# Redesigning a minibinder for a RING-type E3 ubiquitin transferase

The target is a RING-type E3 ubiquitin transferase from Pentapetalae.

Target sequence: MSPIVAPSAAAKQAEQLKQDGNNYFQKNRFAAAIDAYTEAITLCPNVPIYWTNRALCYRKRDEWTRVEEDCREAILLDHTSVKAHYMLGLALLQKEQYAEGVRELAKVRTLVSLNIYFPNLCMDPNFFATVAYSSSCSMFSSGPVMYYIAIMHYLLYVRCIS

Starting binder: SRELDRLLSEFASLAVRDIDDATLDEGIRERARRLADRVRNGASTEERIEAMSELFFHALENPPDNEDELLAAHRRVLVAAA

The predicted pose of the binder on its target:
Amino acid sequence: MSPIVAPSAAAKQAEQLKQDGNNYFQKNRFAAAIDAYTEAITLCPNVPIYWTNRALCYRKRDEWTRVEEDCREAILLDHTSVKAHYMLGLALLQKEQYAEGVRELAKVRTLVSLNIYFPNLCMDPNFFATVAYSSSCSMFSSGPVMYYIAIMHYLLYVRCIS
Amino acid sequence: SRELDRLLSEFASLAVRDIDDATLDEGIRERARRLADRVRNGASTEERIEAMSELFFHALENPPDNEDELLAAHRRVLVAAA
């Protein structure tokens, strides 16, 4: 019978640092939260949530390249992380990499089973990239939350008219 | 259906389970409560599911970490409604 491995002292410390980061985040102290999550990552680099929580901090600071980097690390650790694909999609849209951003959000749709409920919705990255490009529209400059809300609203709304 | 009503109510309860945590911003908590109310009491199945998905993504944008439980509950609703 294989021995049961107890959490190390480093793992316990990393979880405490995550909780400290969460508390800083909730008080809008994003620099302090980043420091806490970075320390957790240093102790236990193979825990996806430490990376995605730090990415949330970078999103609040409009540091989209750092959001992308941390989300890609989280995806390497857990390719089914909804939070990582969601934040990566938003970061890519903010960086005007529309085709890849929409493809990441299509993965989110599948991971949360919206594809099962709305099987006929179009998730063609070229469609969304064409709309964003041709409109030159300031709605895509409004921020990543607005892009995702618009896509999710569109996906749910099309269900209503069918 | 009775099954769908149960699953939606379960999701709503899970999403707001820890909402009285004093460390959370009041705006974050208030929006979560309003969305949960729409999940429980929405006028149509479609409104309830839309509110559920909005509430799920609201939770993703804020620690605390109950993503796995919420994701499982979200998926159960959508599979049952399909």

All structures and binding effects here are computed estimates that only experiments could confirm.

## Step 1: glutamate 46 to lysine, leucine 78 to phenylalanine

Glu46, in the binder's third helix, grazes the target's Tyr117 and Cys160. Leu78, in the fourth helix, rests against target Ser113, Leu114 and Tyr117.

With lysine at 46 and phenylalanine at 78, the design ranks far lower than the start, and no reliable bound arrangement emerges. The reversed charge may be unwelcome, or the rigid ring may not fit where leucine did. The pairing leaves both possibilities open.

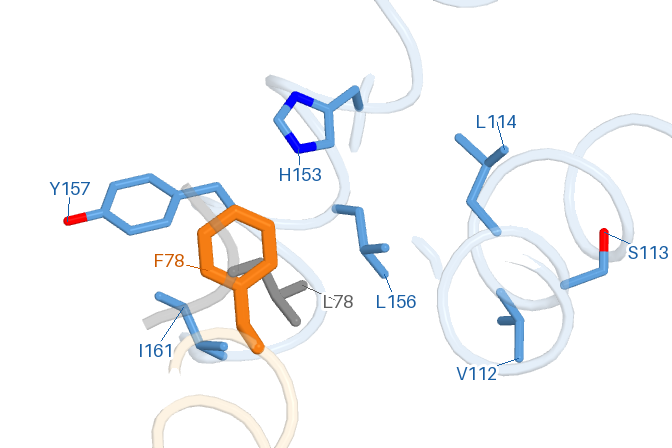
Leucine 78 to phenylalanine near target Ser113 and Leu114, with the old side chain in gray, the new one in orange and target residues in blue. Throughout, dashed lines are the polar contacts of just the one model drawn; the text goes by what most predictions agree on, which may be fewer bonds.

## Step 2: glutamate 50 to tyrosine, arginine 75 to valine

The binder's Glu50, in the third helix, lies against target Leu156. Arg75, in the fourth, hydrogen-bonds to the backbone of target Leu111 and leans on Ser113.

The pair scores far below the starting design, and the binder's position becomes uncertain. Valine has neither arginine's reach nor its side-chain hydrogen-bond donors, which is one plausible cause. The bulky tyrosine is another.

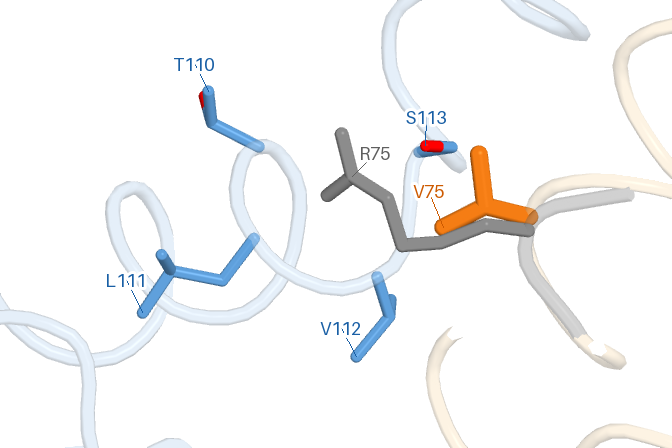
Arginine 75 to valine, overlaid on the earlier pose, beside target Leu111 and Ser113.

## Step 3: leucine 71 to isoleucine, histidine 74 to aspartate

Both replacements fall in the binder's fourth helix. Leu71 covers target Val82 and Val112, while His74 touches Val112 and hydrogen-bonds to its backbone.

This variant ranks much worse, with no dependable placement on the target. Aspartate brings a charge to a greasy patch and, when ionized, cannot donate a hydrogen bond. Isoleucine branches close to the backbone and suits helices less well than leucine. Either could contribute.

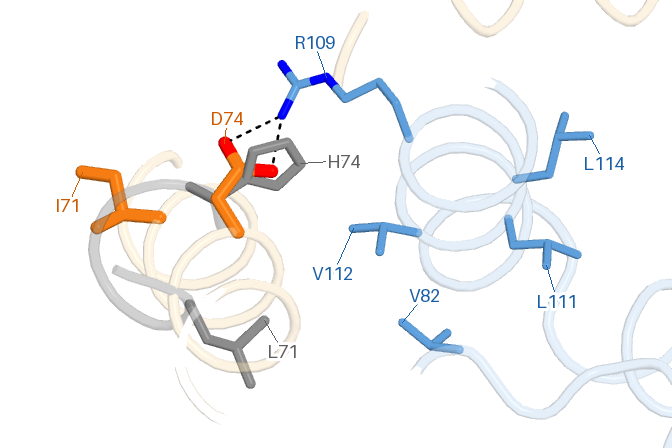
Leucine 71 to isoleucine and histidine 74 to aspartate, with target Val82 and Val112.

## Step 4: leucine 60 to lysine

Leu60, late in the binder's third helix, sits against the target's Lys83.

Lysine here is far inferior by the score, and the prediction cannot settle on a complex, so the starting design remains the running best. Leucine can pack along the hydrocarbon stem of a lysine, whereas a second lysine probably trades that fit for repulsion between like charges.

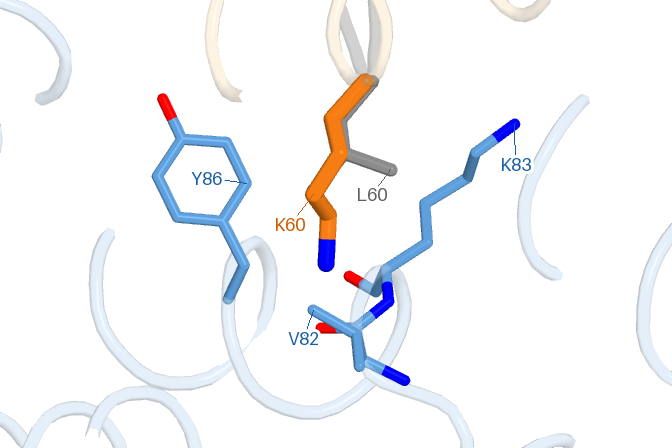
Leucine 60 to lysine, overlaid on the earlier pose, with target Val82, Lys83 and Tyr86.

## Step 5: leucine 24 to aspartate, glutamate 46 to aspartate

Leu24, in a binder loop, touches target Gln26. Glu46 has only its glancing contact with target Tyr117 and Cys160.

The modelled interaction gets stronger, and both aspartates enter the running best. Asp24 still rests on Gln26 but now hydrogen-bonds to it through both side chain and backbone, while Asp46 meets target Leu121. The binder shifts, bringing its Leu60 onto target Tyr86 and costing His74 its bond to the Val112 backbone. A polar partner for Gln26 seems a sensible source of the gain, though neither replacement is tested alone.

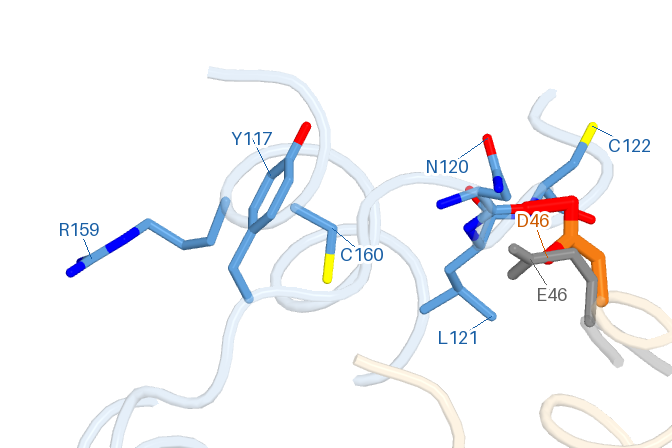
Glutamate 46 to aspartate, near target Tyr117, Leu121 and Cys160.

## Step 6: glutamate 67 to methionine

In the running best, Glu67 reaches from the loop between the binder's third and fourth helices to hydrogen-bond with the backbone of target Lys83.

Methionine ranks far lower and leaves no trustworthy docking position. It cannot make the same bond, but it also puts a greasy side chain into a polar loop and removes a negative charge near a lysine. The lost bond may therefore be only part of the explanation.

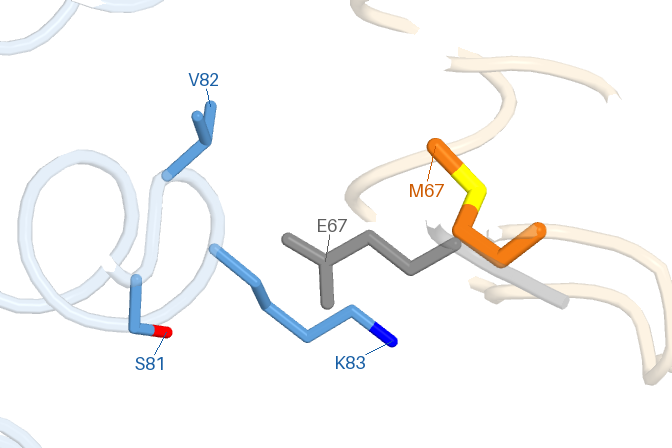
Glutamate 67 to methionine, overlaid on the earlier pose, by target Ser81, Val82 and Lys83.

## Step 7: methionine 52 to lysine, histidine 74 to phenylalanine

Met52, in the binder's third helix, has no consistent contact with the target. His74 lies against target Val112.

The result scores well below the running best, a large drop. Phe74 keeps the Val112 contact and Lys52 stays off the target, but the binder moves and its Arg75 leaves target Leu114. These contacts explain little. Lysine might disturb the binder's own packing, although the phenylalanine cannot be ruled out.

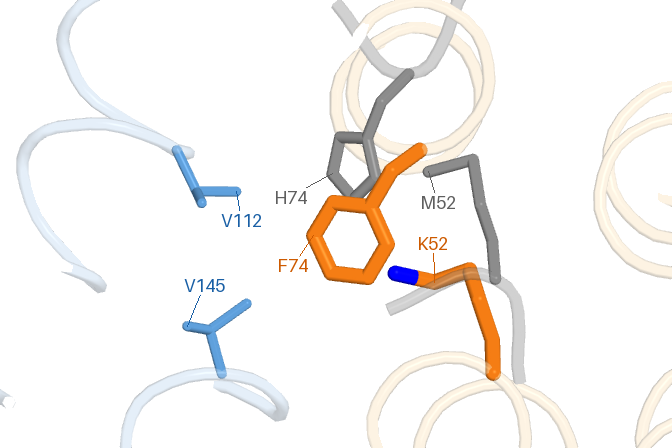
Histidine 74 to phenylalanine and methionine 52 to lysine, with target Val112 and Val145.

## Step 8: phenylalanine 56 to tyrosine

From the binder's third helix, Phe56 presses its ring onto target Val82 and Val112.

Tyrosine is superior by the score and is carried forward. It covers the same valines, and new packing appears elsewhere: binder Asp46, Ile49 and Glu54 meet target Tyr117, Phe118 and Met152, respectively. The hydroxyl has no evident target partner, so it may help by subtly reseating the helix. Binder Glu67 loses its backbone bond to Lys83, suggesting that this bond is dispensable.

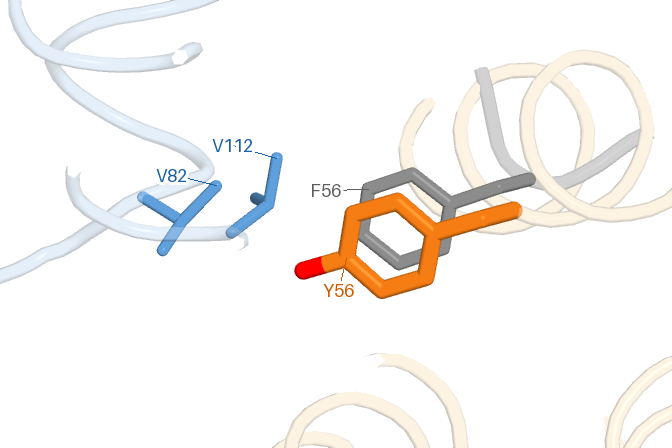
Phenylalanine 56 to tyrosine, against target Val82 and Val112.

## Step 9: glutamate 50 to lysine, phenylalanine 57 to leucine

The binder's Glu50 now touches and hydrogen-bonds to target Tyr157. Phe57, on the same helix, nestles among target Tyr86, Val108, Leu114 and Leu155.

The modelled interaction gets much weaker, and no convincing complex forms. Leucine may be too small to fill the ring's broad hydrophobic site, but the simultaneous charge reversal at 50 prevents a firm attribution.

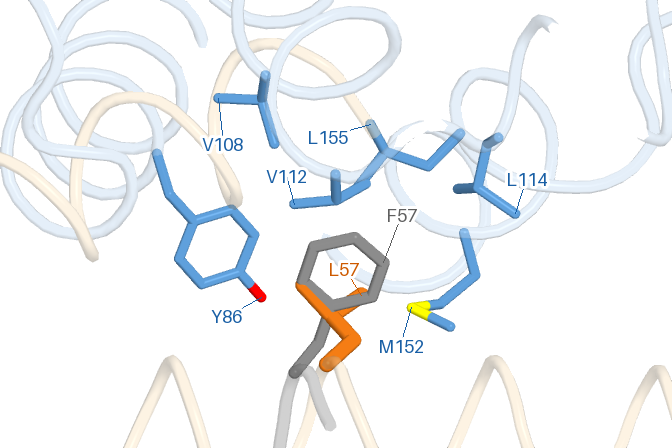
Phenylalanine 57 to leucine, overlaid on the earlier pose, among target Tyr86, Val108, Leu114 and Leu155.

## Step 10: tyrosine 56 to serine

The binder's Tyr56 spans the target's Val82 and Val112.

With serine in its place, the design ranks far worse. Ser56 makes no lasting target contact, binder Phe57 loses target Leu155, and His74 loses a bond it had regained to the Val112 backbone. A hydroxyl alone appears to be no substitute for a ring large enough to cover the valines.

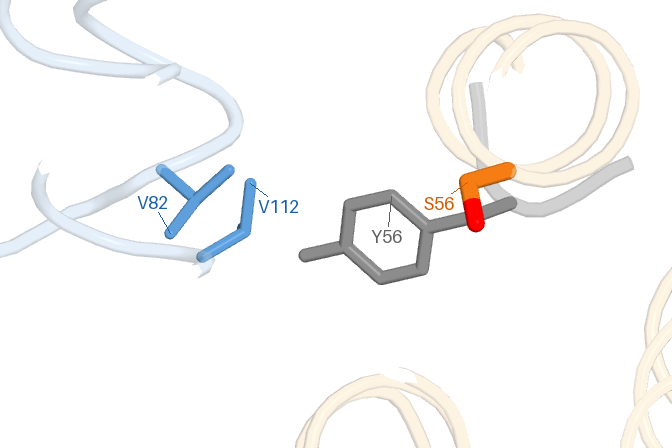
Tyrosine 56 to serine, with target Val82 and Val112.

## Step 11: glutamate 67 to histidine, histidine 74 to tyrosine

The binder's Glu67 now only brushes target Lys83. His74 contacts target Val112 and Leu114 and hydrogen-bonds to the Val112 backbone.

This combination scores below the running best. His67 remains marginal, and Tyr74 keeps only the packing on Val112. Binder Asp65 gains contacts with target Lys18 and Asn53, but the packing that arrived in step 8 disappears. Those losses may outweigh the gains, and either replacement could be behind them.

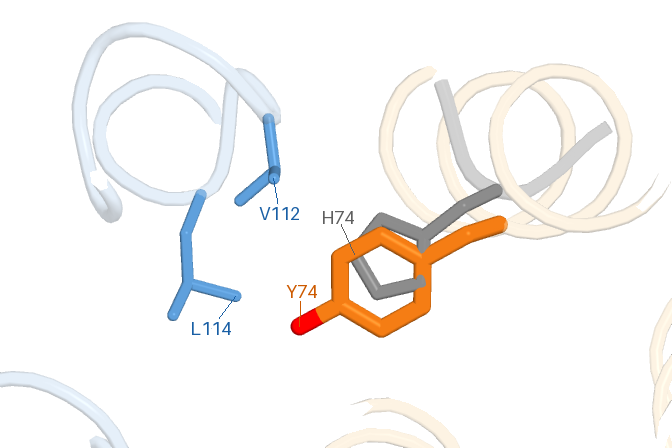
Histidine 74 to tyrosine, beside target Val112 and Leu114.

## Step 12: asparagine 62 to isoleucine, arginine 75 to valine

Asn62, at the end of the binder's third helix, touches target Phe25 and bonds through its backbone to Lys83. Arg75 engages target Ser113 and the Leu111 backbone.

The variant is far inferior by the score. Ile62 preserves asparagine's contacts, but Val75 falls out of regular reach of the target. The binder shifts, and its Asp46 and Ile49 release target Tyr117. Valine at 75 has now accompanied two large drops, which casts suspicion on it without isolating it.

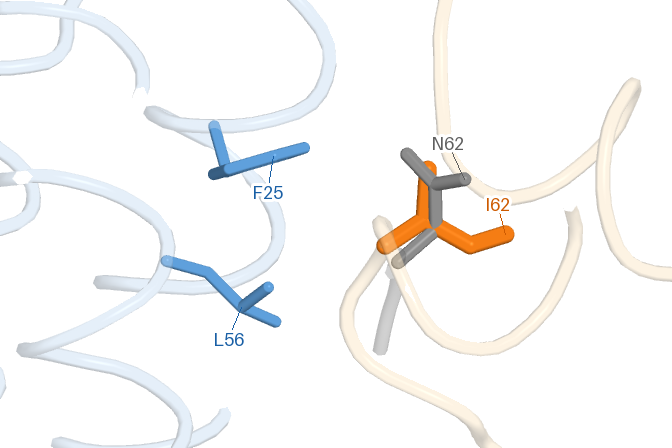
Asparagine 62 to isoleucine, with the old binder overlaid on the new pose, near target Phe25 and Leu56.

## Step 13: glutamate 50 to alanine, proline 63 to alanine

The binder's Glu50 contacts and hydrogen-bonds to target Tyr157. Pro63, in the loop after the third helix, rests on target Phe25 and Leu56.

The double alanine ranks higher and becomes the running best. Ala50 merely skims target Tyr147, while Ala63 makes a backbone hydrogen bond to Lys83. Nearby, binder Asp65 packs against target Lys18 and hydrogen-bonds to Asn53, though contacts with target Met152 and Leu155 are lost. Removing proline's ring may let the loop settle more comfortably, but the alanine at 50 could share the credit.

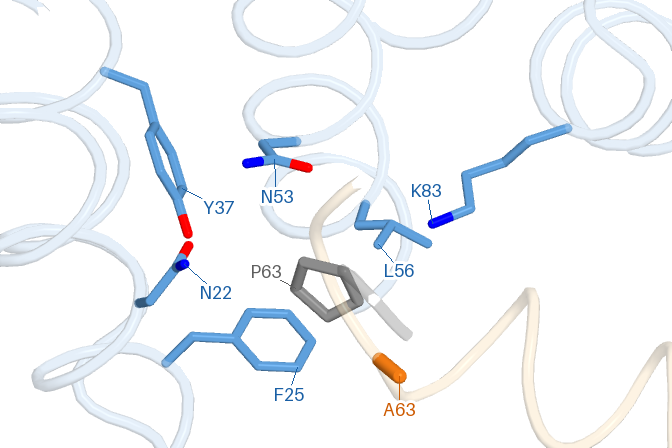
Proline 63 to alanine, with target Phe25, Asn53, Leu56 and Lys83.

## Step 14: tyrosine 56 to phenylalanine, leucine 71 to lysine

The binder's Tyr56 and Leu71 both sit on target Val82 and Val112.

The design ranks about level with the running best, which stays unchanged. Phe56 holds both valines, while Lys71 keeps only Val82, probably using its hydrocarbon stem. Binder Glu67 picks up Val82, and Arg75 loses its bond to the Leu111 backbone. Tyrosine's earlier advantage may depend on context, or the two replacements may offset each other.

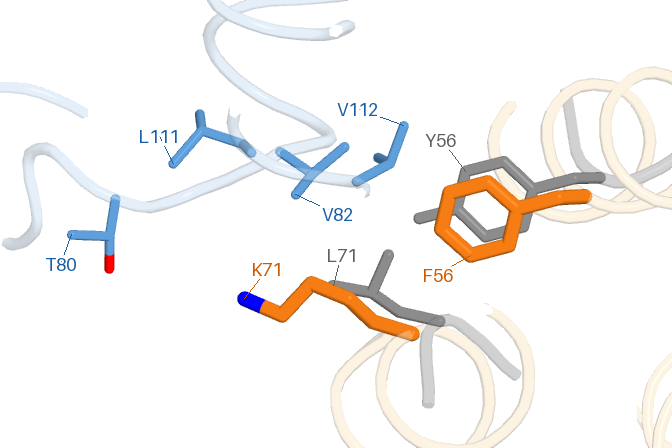
Leucine 71 to lysine and tyrosine 56 to phenylalanine, near target Val82 and Val112.

## Step 15: isoleucine 49 to leucine, histidine 74 to tyrosine

Ile49, in the binder's third helix, leans on target Tyr117, and His74 leans on Val112.

The modelled interaction is essentially unchanged, and neither replacement is kept. Leu49 has no persistent target contact, while Tyr74 stays on Val112. As the binder shifts, its Asp46 and Ala81 lose Tyr117, but Arg75 gains a bond to the Val112 backbone, perhaps compensating. Tyrosine at 74 thus seems tolerable in this setting.

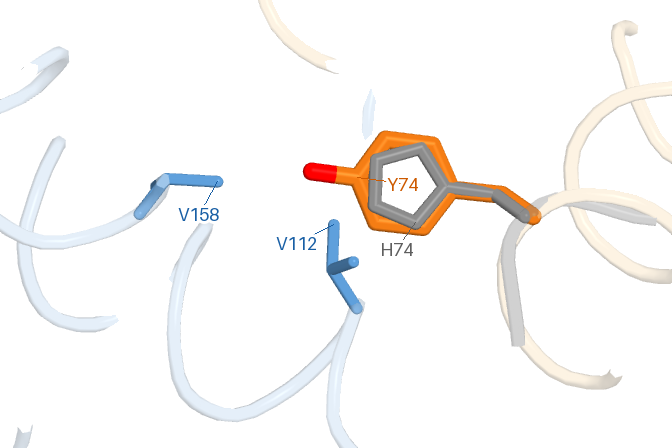
Histidine 74 to tyrosine, with target Val112 and Val158.

## The best design

The overall best comes from step 13 and carries Asp24, Asp46, Ala50, Tyr56 and Ala63. It ranks far higher than the start, and its interface is predicted with confidence.

Final binder: SRELDRLLSEFASLAVRDIDDATDDEGIRERARRLADRVRNGASTDERIAAMSELYFHALENAPDNEDELLAAHRRVLVAAA

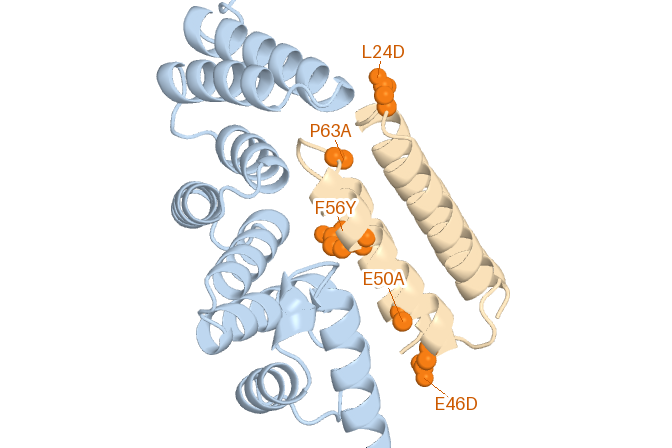
The final complex, with the target in pale blue, the binder in pale orange and side chains that differ from the start as orange spheres.

## What this target wants from a binder

The predictions favor hydrophobic cover for the target's Val82 and Val112. An aromatic ring at binder position 56 has the clearest support, with tyrosine equal to or ahead of phenylalanine and serine far behind. Binder Leu71 and His74 complete that patch, though lysine and tyrosine, respectively, can be tolerated there. Next door, the favored design keeps Phe57 on target Tyr86 and Val108, and Leu60 on Lys83 and Tyr86.

Around this core, the predictions favor polar and acidic partners. Binder Asp24 pairs with target Gln26 and Lys27, Glu61 with Arg59 and Tyr86, and Asp65 with Lys18, Asn22 and Asn53. Target Tyr117 takes a hydrogen bond from binder Asp46 and packing from Ile49, Leu78 and Ala81. A long hydrogen-bond donor at binder position 75 reaches the Leu111 backbone, and small residues do well together at 50 and 63.

The clearest things to avoid in the binder, by these predictions, are serine at 56, lysine at 60 and methionine at 67. Lysine at 46, 50 or 52, tyrosine at 50, leucine at 57, aspartate at 74, valine at 75 and phenylalanine at 78 also warrant caution, though each appears only alongside another replacement.